Q: Which surface of the target does this nanobody cover?

A: It covers part of a helix, nearby loops and a little of a strand on DNA primase from Actinomycetaceae. All structures and outcomes here are computed predictions, not measurements.

Q: The target sequence is: MRATFPGVPLEMVRAPRWVRRVGKRPVRVNGRAASSTSPGTWATFAEVAASDWGSGFGFMLGDGFACVDLDNAVNEAGCVKLWAREVLELLPGGLVERSMSGTGLHVYGKYKERPGACFAWGDGRIEFYSRARFIAMTGDFLNEVETLPDFKGGGFEWEFLLA

The starting binder is: QVQLQESGGGLVQAGGSLRVSCAASGRTLRDYTMAWFRQAPGKEREFLAAMFNGSNINYGDSVRGRFTISRDYAKNSVDLQLDGLRPEDTAVYYCAAALFLPPGRPEDEYSYWGQGTQVTVSS

Modelled complex:
């Protein structure tokens, strides 16, 4: 059976923003390099699901798709750290995914395109991306969502990201 | 911003049943573990049950088989069905919630607590 990606919201599935990946490196469905700034290198979900190239899937942010990347957010027991749970409370309804390393979290939602941001928080790091950025997706989701939330409404925007 | 309110407590005879409910307000608690604890006078607070979803449920040993936790995600609530009640089940029953917490973690890891509802079991 070819790889499936349960838990991916329909709005993401329908977006032609998919690639394969080799580790954290994006590749096209034919194995050639893909670029987060060259949409011609991306594919539909059906096309990446049919491809055997690489070790998994990636998604290209932009056009309202955004991701908050929480680094060092999960302890060795596999529990989400307190500081990370506090950040997640500012991102209600976000689709939460464990990263490839198992110590980080990807939180998917909707936000306008803007330059990325990166800053220390707790004993980890928060990164925000909403354009021209590859995210290595693992499919290791902590929750289920049907619709990605607008991050604007969660309080996160006014505290730190737009300073 | 998250508020929890228990209801359904009261007086019941030994051997009887009661259903306590916890309604959450302020936000949808779909991604929270919701839990029930109780505390009788002069005793430590006791874990009863916790639930993230239908596949992630944990019960305390003293109530396993007699109490059943369930959630109604549309109503943003968690219930505890109390069956086969005994006088020693007399206590204040508390609802608690924490975001992305595995069921069965200690009480000090819960972020939100209700005010409690009294359950009294007469002999």
């Amino acid at each position: 059976m070819r790889a499936t990606f349960p838990g991916v919201p329909l709005e993401m599935v329908r977006a032609p923003r998919w690639v394969r990946r080799v580790g954290k490196r994006p590749v096209r469905v034919n194995g050639r390099a893909a670029s987060s700034t060259s949409p011609g290198t991306w594919a539909t979900f059906a096309e990446v699901a049919a491809s055997d190239w690489g070790s998994g899937f990636g998604f290209m942010l932009g056009d309202g798709f955004a991701c908050v990347d929480l680094d060092n957010a999960v302890n060795e027991a596999g529990c989400v750290k307190l500081w990370a749970r506090e950040v997640l409370e500012l991102l209600p309804g976000g689709l939460v995914e464990r990263s490839m390393s198992g110590t980080g979290l990807h939180v998917y939602g909707k936000y306008k395109e803007r330059p990325g941001a990166c800053f220390a928080w707790g004993d980890g790091r928060i990164e925000f991306y909403s354009r021209a950025r590859f995210i290595a997706m693992t499919g290791d989701f902590l929750n289920e969502v049907e619709t990605l939330p607008d991050f604007k409404g969660g309080g996160f925007e006014w505290e730190f990201l737009l300073a | 911003q998250v508020q929890l309110q228990e209801s359904g407590g009261g007086l019941v005879q030994a051997g009887g049943s009661l259903r306590v409910s916890c309604a959450a307000s302020g936000r949808t608690l779909r991604d929270y573990t919701m839990a029930w604890f109780r505390q009788a006078p002069g005793k430590e607070r006791e874990f009863l049950a916790a639930m993230f979803n239908g596949s992630n449920i944990n019960y305390g040993d003293s109530v396993r088989g007699r109490f059943t936790i369930s959630r109604d995600y549309a109503k943003n609530s968690v219930d505890l069905q109390l069956d086969g009640l005994r006088p020693e089940d007399t206590a204040v029953y508390y609802c608690a919630a924490a975001l992305f917490l595995p069921p069965g973690r200690p009480e000090d890891e819960y972020s939100y607590w209700g005010q409690g509802t009294q359950v009294t079991v007469s002999s």

Numbering each chain sequentially, where do they meet?

A: The binder's Arg27 and Tyr32 in CDR1, and Tyr112 in CDR3, make polar contacts with target Glu89. Binder Asp31 hydrogen-bonds to target Asn143, while CDR3's Leu99 and Phe100 rest against target Leu88.

Q: The first candidate is R30H+F100L. Binder Arg30 grazes target Glu144, and Phe100 nestles against target Leu88, Val96, Leu142 and Asn143. How does affinity compare with the start?

A: It is predicted to be much lower, and no reliable binding arrangement emerges. Leucine may underfill the ring's largely hydrophobic site, though either mutation could be responsible.

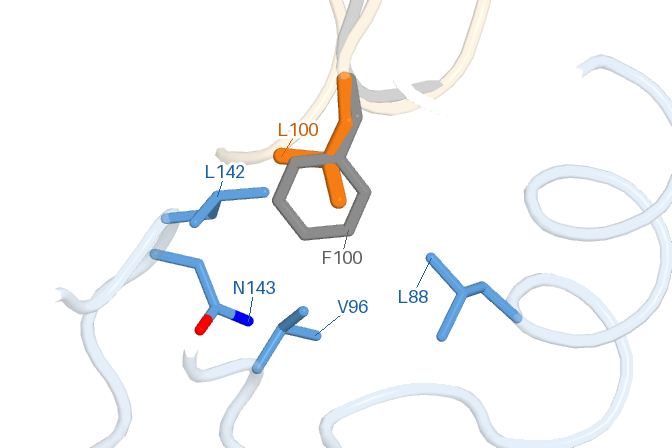
F100L is shown with target Leu88, Val96, Leu142 and Asn143, with the old side chain gray, the new one orange and target residues blue. Throughout, dashed lines are the polar contacts of just the one model drawn; the text goes by what most predictions agree on, which may be fewer bonds.

Q: Does R30K alone, replacing that arginine beside target Glu144, lose affinity?

A: No, it gains predicted affinity and becomes the current lead. Lys30 hydrogen-bonds to the backbone of Glu144, perhaps because the shorter side chain places its charged tip better.

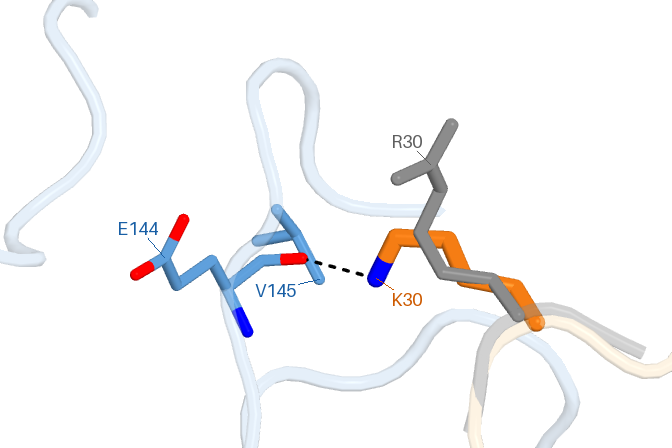
R30K is shown with target Glu144 and Val145.

Q: Binder Gly54, in CDR2, has no lasting target contact, and Ser111, in CDR3, brushes target Arg85. True or false: G54S+S111D binds less tightly than the current lead.

A: True, by a wide margin in the prediction. Ser54 stays out of contact and Asp111 forms a salt bridge with Arg85, but binder Arg27 loses its bridge to target Glu89, suggesting a disturbed fit.

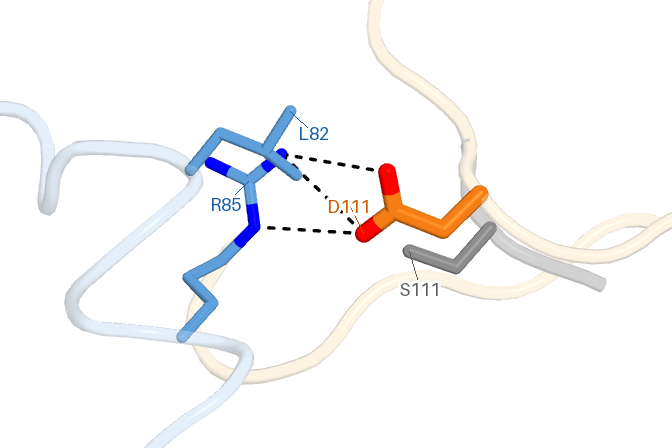
S111D is shown with target Leu82 and Arg85.

Q: In CDR3, Arg105 rests on target Cys79, and Glu109 makes a backbone hydrogen bond with target Arg85. Would R105K+E109D bind more weakly or more strongly?

A: More weakly, the prediction says. Asp109 keeps the hydrogen bond, but Lys105 hardly reaches Cys79, so arginine's broad tip may supply useful packing.

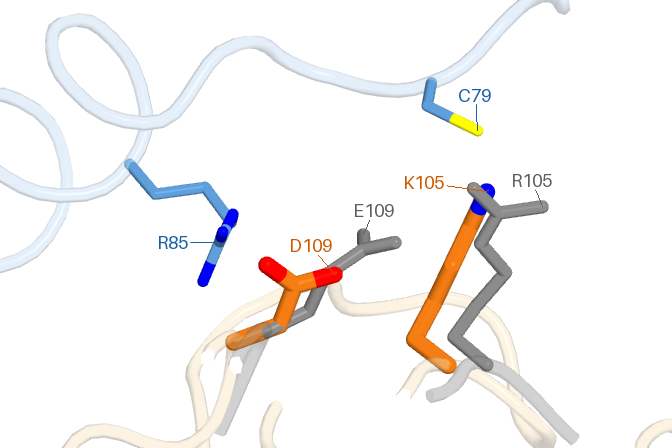
R105K+E109D is shown with target Cys79 and Arg85.

Q: Binder Tyr32 lies against target Glu89 and hydrogen-bonds to it, while CDR3's Ala98 grazes target Arg85. Imagine the current lead with Y32F+A98S. How does affinity compare?

A: Modelled affinity is far lower. Ser98 gains a hydrogen bond to Arg85, but Phe32 only skims Glu89, and binder Arg27 loses its salt bridge there. Removing the tyrosine hydroxyl plausibly loosens that polar network.

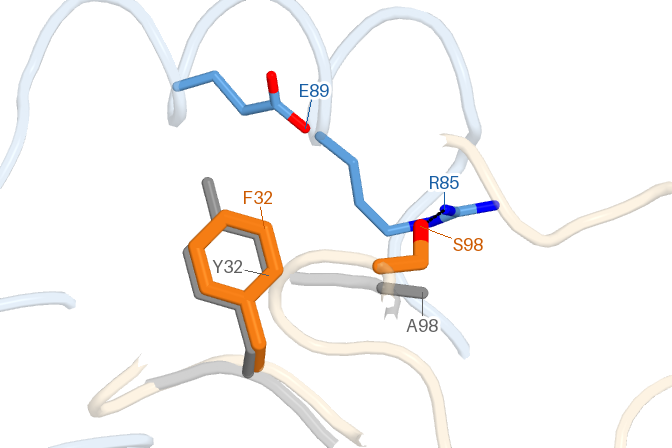
Y32F+A98S is shown with target Arg85 and Glu89.

Q: Does S111D by itself, replacing the serine that brushes target Arg85, lose affinity?

A: Yes, predicted affinity falls, although the salt bridge to Arg85 forms again. The pairing may not repay the cost of stripping water from both charges. The larger loss with G54S+S111D suggests that G54S adds harm there.

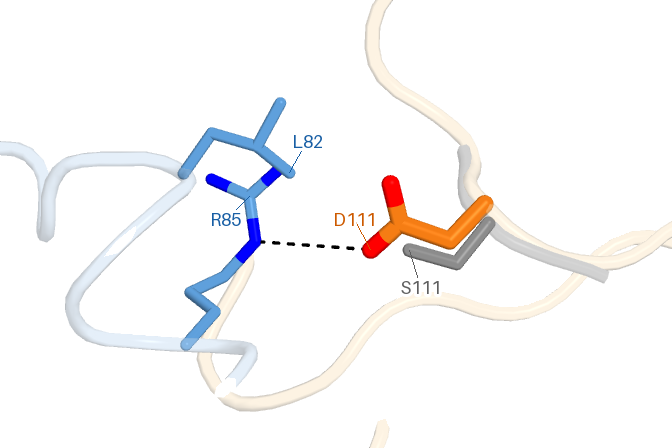
S111D is shown with target Leu82 and Arg85.

Q: Binder Asp31 and Tyr32 pack against and hydrogen-bond to target Asn143 and Glu89, respectively. True or false: D31H+Y32H binds less tightly.

A: True, it is expected to bind far less tightly. The binder cannot be placed with any certainty, possibly because histidines fail to reproduce the geometry of those bonds.

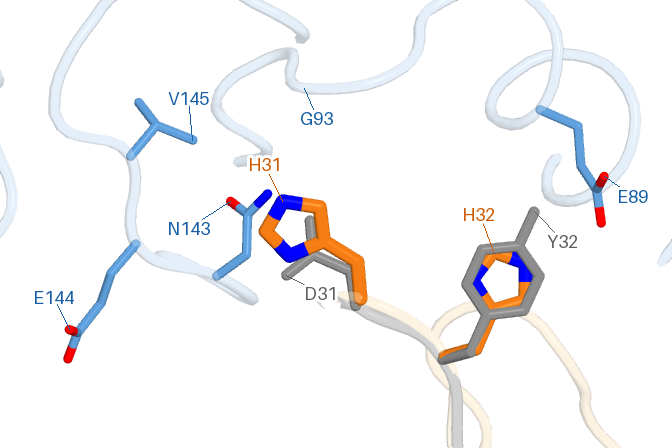
D31H+Y32H is overlaid on the earlier design's pose, near target Glu89, Asn143 and Glu144.

Q: In CDR3, Ala98 lightly touches target Arg85, and Asp108 has no regular target partner. Would A98V+D108E be weaker or stronger?

A: Stronger, by prediction, and it becomes the current lead. Val98 still only grazes Arg85, and Glu108 remains out of contact. Elsewhere, binder Leu101 settles against target Cys79 and Arg85, while binder Glu109 loses its backbone hydrogen bond to Arg85. The loop may shift into better packing, though neither mutation can be credited alone.

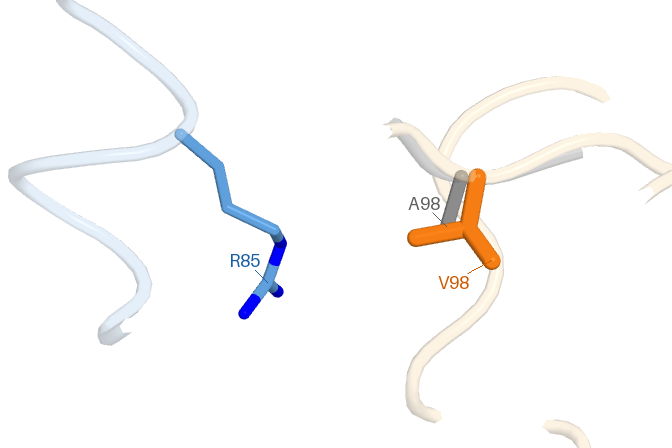
A98V is shown with target Arg85.

Q: Binder Tyr32 and Tyr112 both lean on target Glu89 and hydrogen-bond to it. How would Y32K+Y112W compare with the current lead?

A: Its computed affinity is much lower, with no trustworthy complex. Lysine complements glutamate's charge, but both tyrosine hydroxyls are gone, and their placement probably matters.

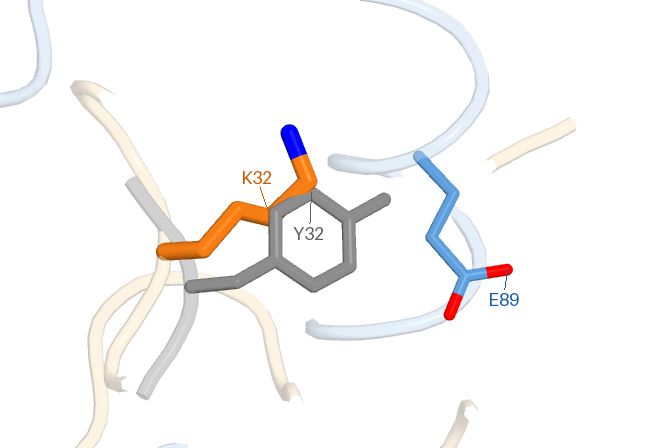
Y32K is shown with target Glu89.

Q: CDR2's Phe52 skims target Leu142, and CDR3's Leu99 sits against target Leu88 and Glu89. Does F52V+L99F lose affinity?

A: Yes, the predicted loss is large, and the binding position becomes uncertain. Phenylalanine may be too bulky against the helix, though shrinking Phe52 could also contribute.

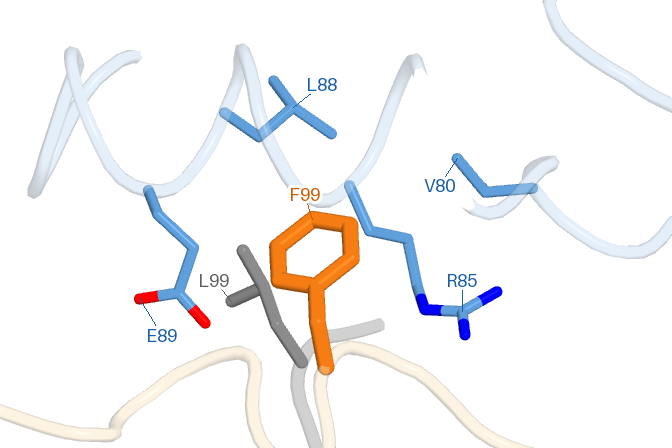
L99F is overlaid on the earlier design's pose, near target Val80, Arg85, Leu88 and Glu89.

Q: Ile57, in CDR2, makes no persistent target contact. True or false: I57T binds less tightly.

A: False; modelled binding is roughly equal, and the mutation is not carried forward. Thr57 doesn't engage the target either, which likely explains the tolerance.

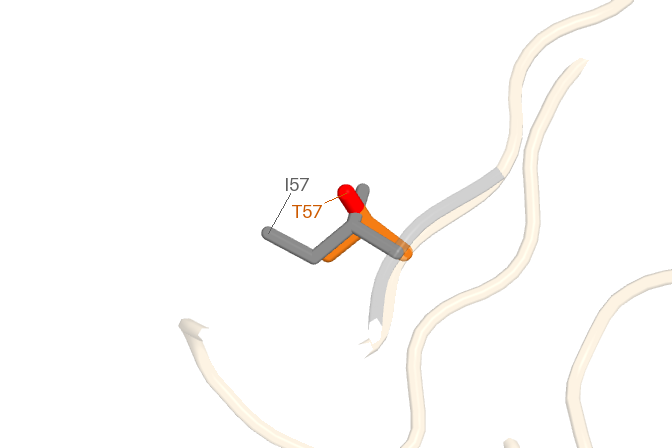
I57T is shown with no target residue close enough to draw.

Q: Binder Phe100 occupies the patch around target Leu88, Val96 and Leu142, and binder Tyr112 hydrogen-bonds to target Glu89. Would F100Q+Y112K be weaker or stronger?

A: Far weaker, according to the prediction, with no dependable docking. Flexible polar side chains probably substitute poorly for these aromatic rings.

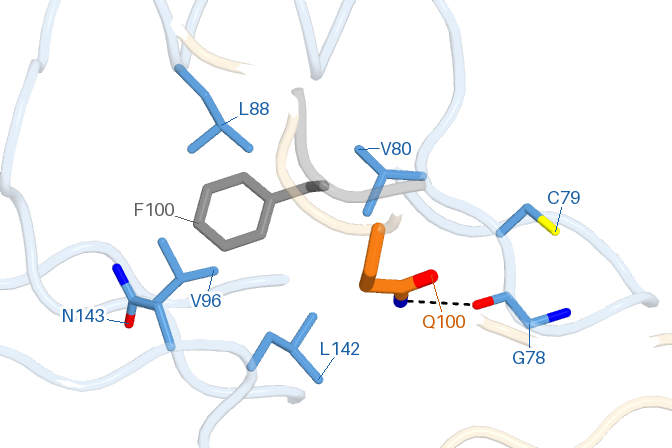
F100Q is shown with target residues including Leu88, Val96, Leu142 and Asn143.

Q: Neither Thr28 in CDR1 nor Pro103 in CDR3 consistently touches the target. Imagine T28S+P103A. How does its affinity compare?

A: It is predicted to be higher, making this candidate the current lead. Neither new residue engages the target, so the contacts don't explain the gain.

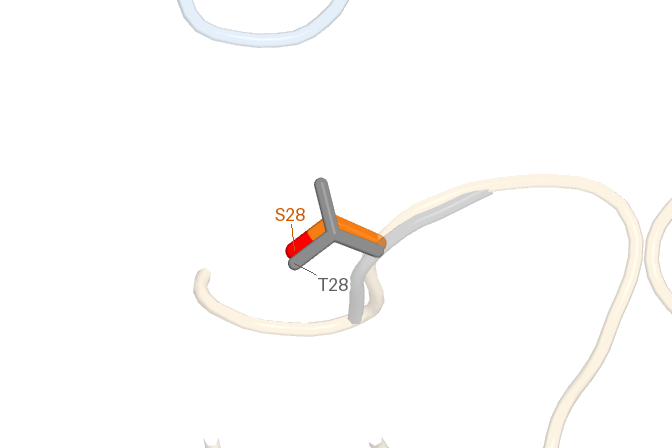
T28S is shown with no target residue close enough to draw.

Q: Binder Asp31 rests against target Asn143 and hydrogen-bonds to it. Does D31E lose affinity?

A: Yes, computed affinity drops sharply, and no clear binding mode remains. The charge is unchanged, so the extra length probably spoils a close fit.

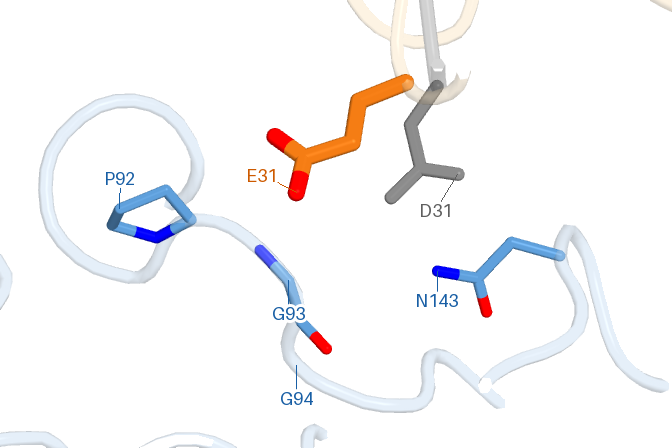
D31E is overlaid on the earlier design's pose, near target Pro92, Gly93, Gly94 and Asn143.

Q: D31L+E109D replaces that same partner of target Asn143, along with binder Glu109, which now just brushes target Arg85. True or false: it binds less tightly.

A: True, predicted binding is far weaker, and the placement is again unreliable. Leucine cannot make aspartate's side-chain hydrogen bonds, a plausible cause, although E109D may contribute.

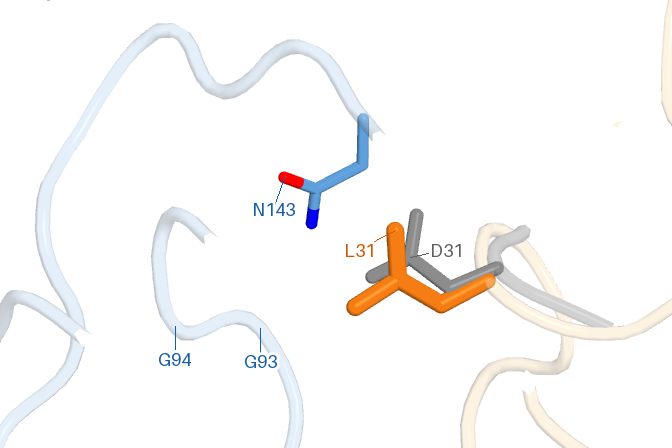
D31L is overlaid on the earlier design's pose, near target Gly93, Gly94 and Asn143.

Q: Which design is best overall?

A: The one carrying T28S+R30K+A98V+P103A+D108E. It is predicted to bind far better than the start, with a confidently modelled interface.

Its sequence is: QVQLQESGGGLVQAGGSLRVSCAASGRSLKDYTMAWFRQAPGKEREFLAAMFNGSNINYGDSVRGRFTISRDYAKNSVDLQLDGLRPEDTAVYYCAAVLFLPAGRPEEEYSYWGQGTQVTVSS

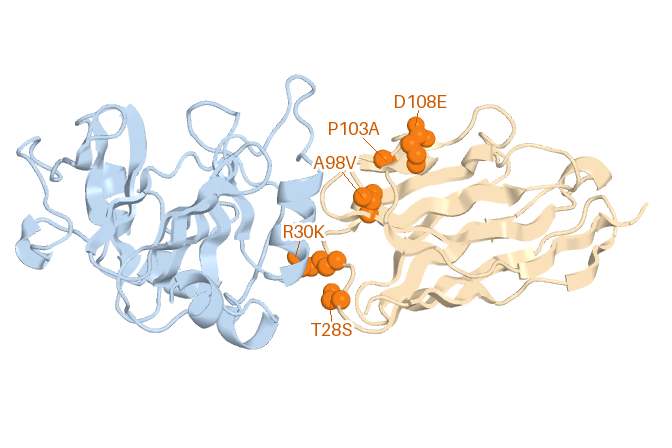
The final complex shows the target in pale blue and the binder in pale orange, with side chains that differ from the start as orange spheres.

Q: What does this target want from a binder?

A: The predictions favor surrounding target Glu89 with the binder's positively charged Arg27 and the hydrogen-bonding Tyr32 and Tyr112. Next to these they favor hydrophobic packing, with binder Leu99 on the helix and the ring of Phe100 against target Leu88, Val96 and Leu142.

Along the target loop holding Asn143 and Glu144, they favor a short aspartate at binder position 31 and a lysine at 30 that reaches the backbone. Target Cys79 and Arg85 seem to reward packing: in the final model, binder Val98 and Leu101 lie against Arg85, while Leu101, Pro102 and Arg105 cover Cys79.

They disfavor lengthening binder Asp31 or placing aspartate at 111, despite its salt bridge. Every candidate that replaces Tyr32, Leu99, Phe100 or Tyr112 also fares much worse. Those mutations all come in pairs, so individual blame is uncertain, but the predictions favor leaving these residues intact.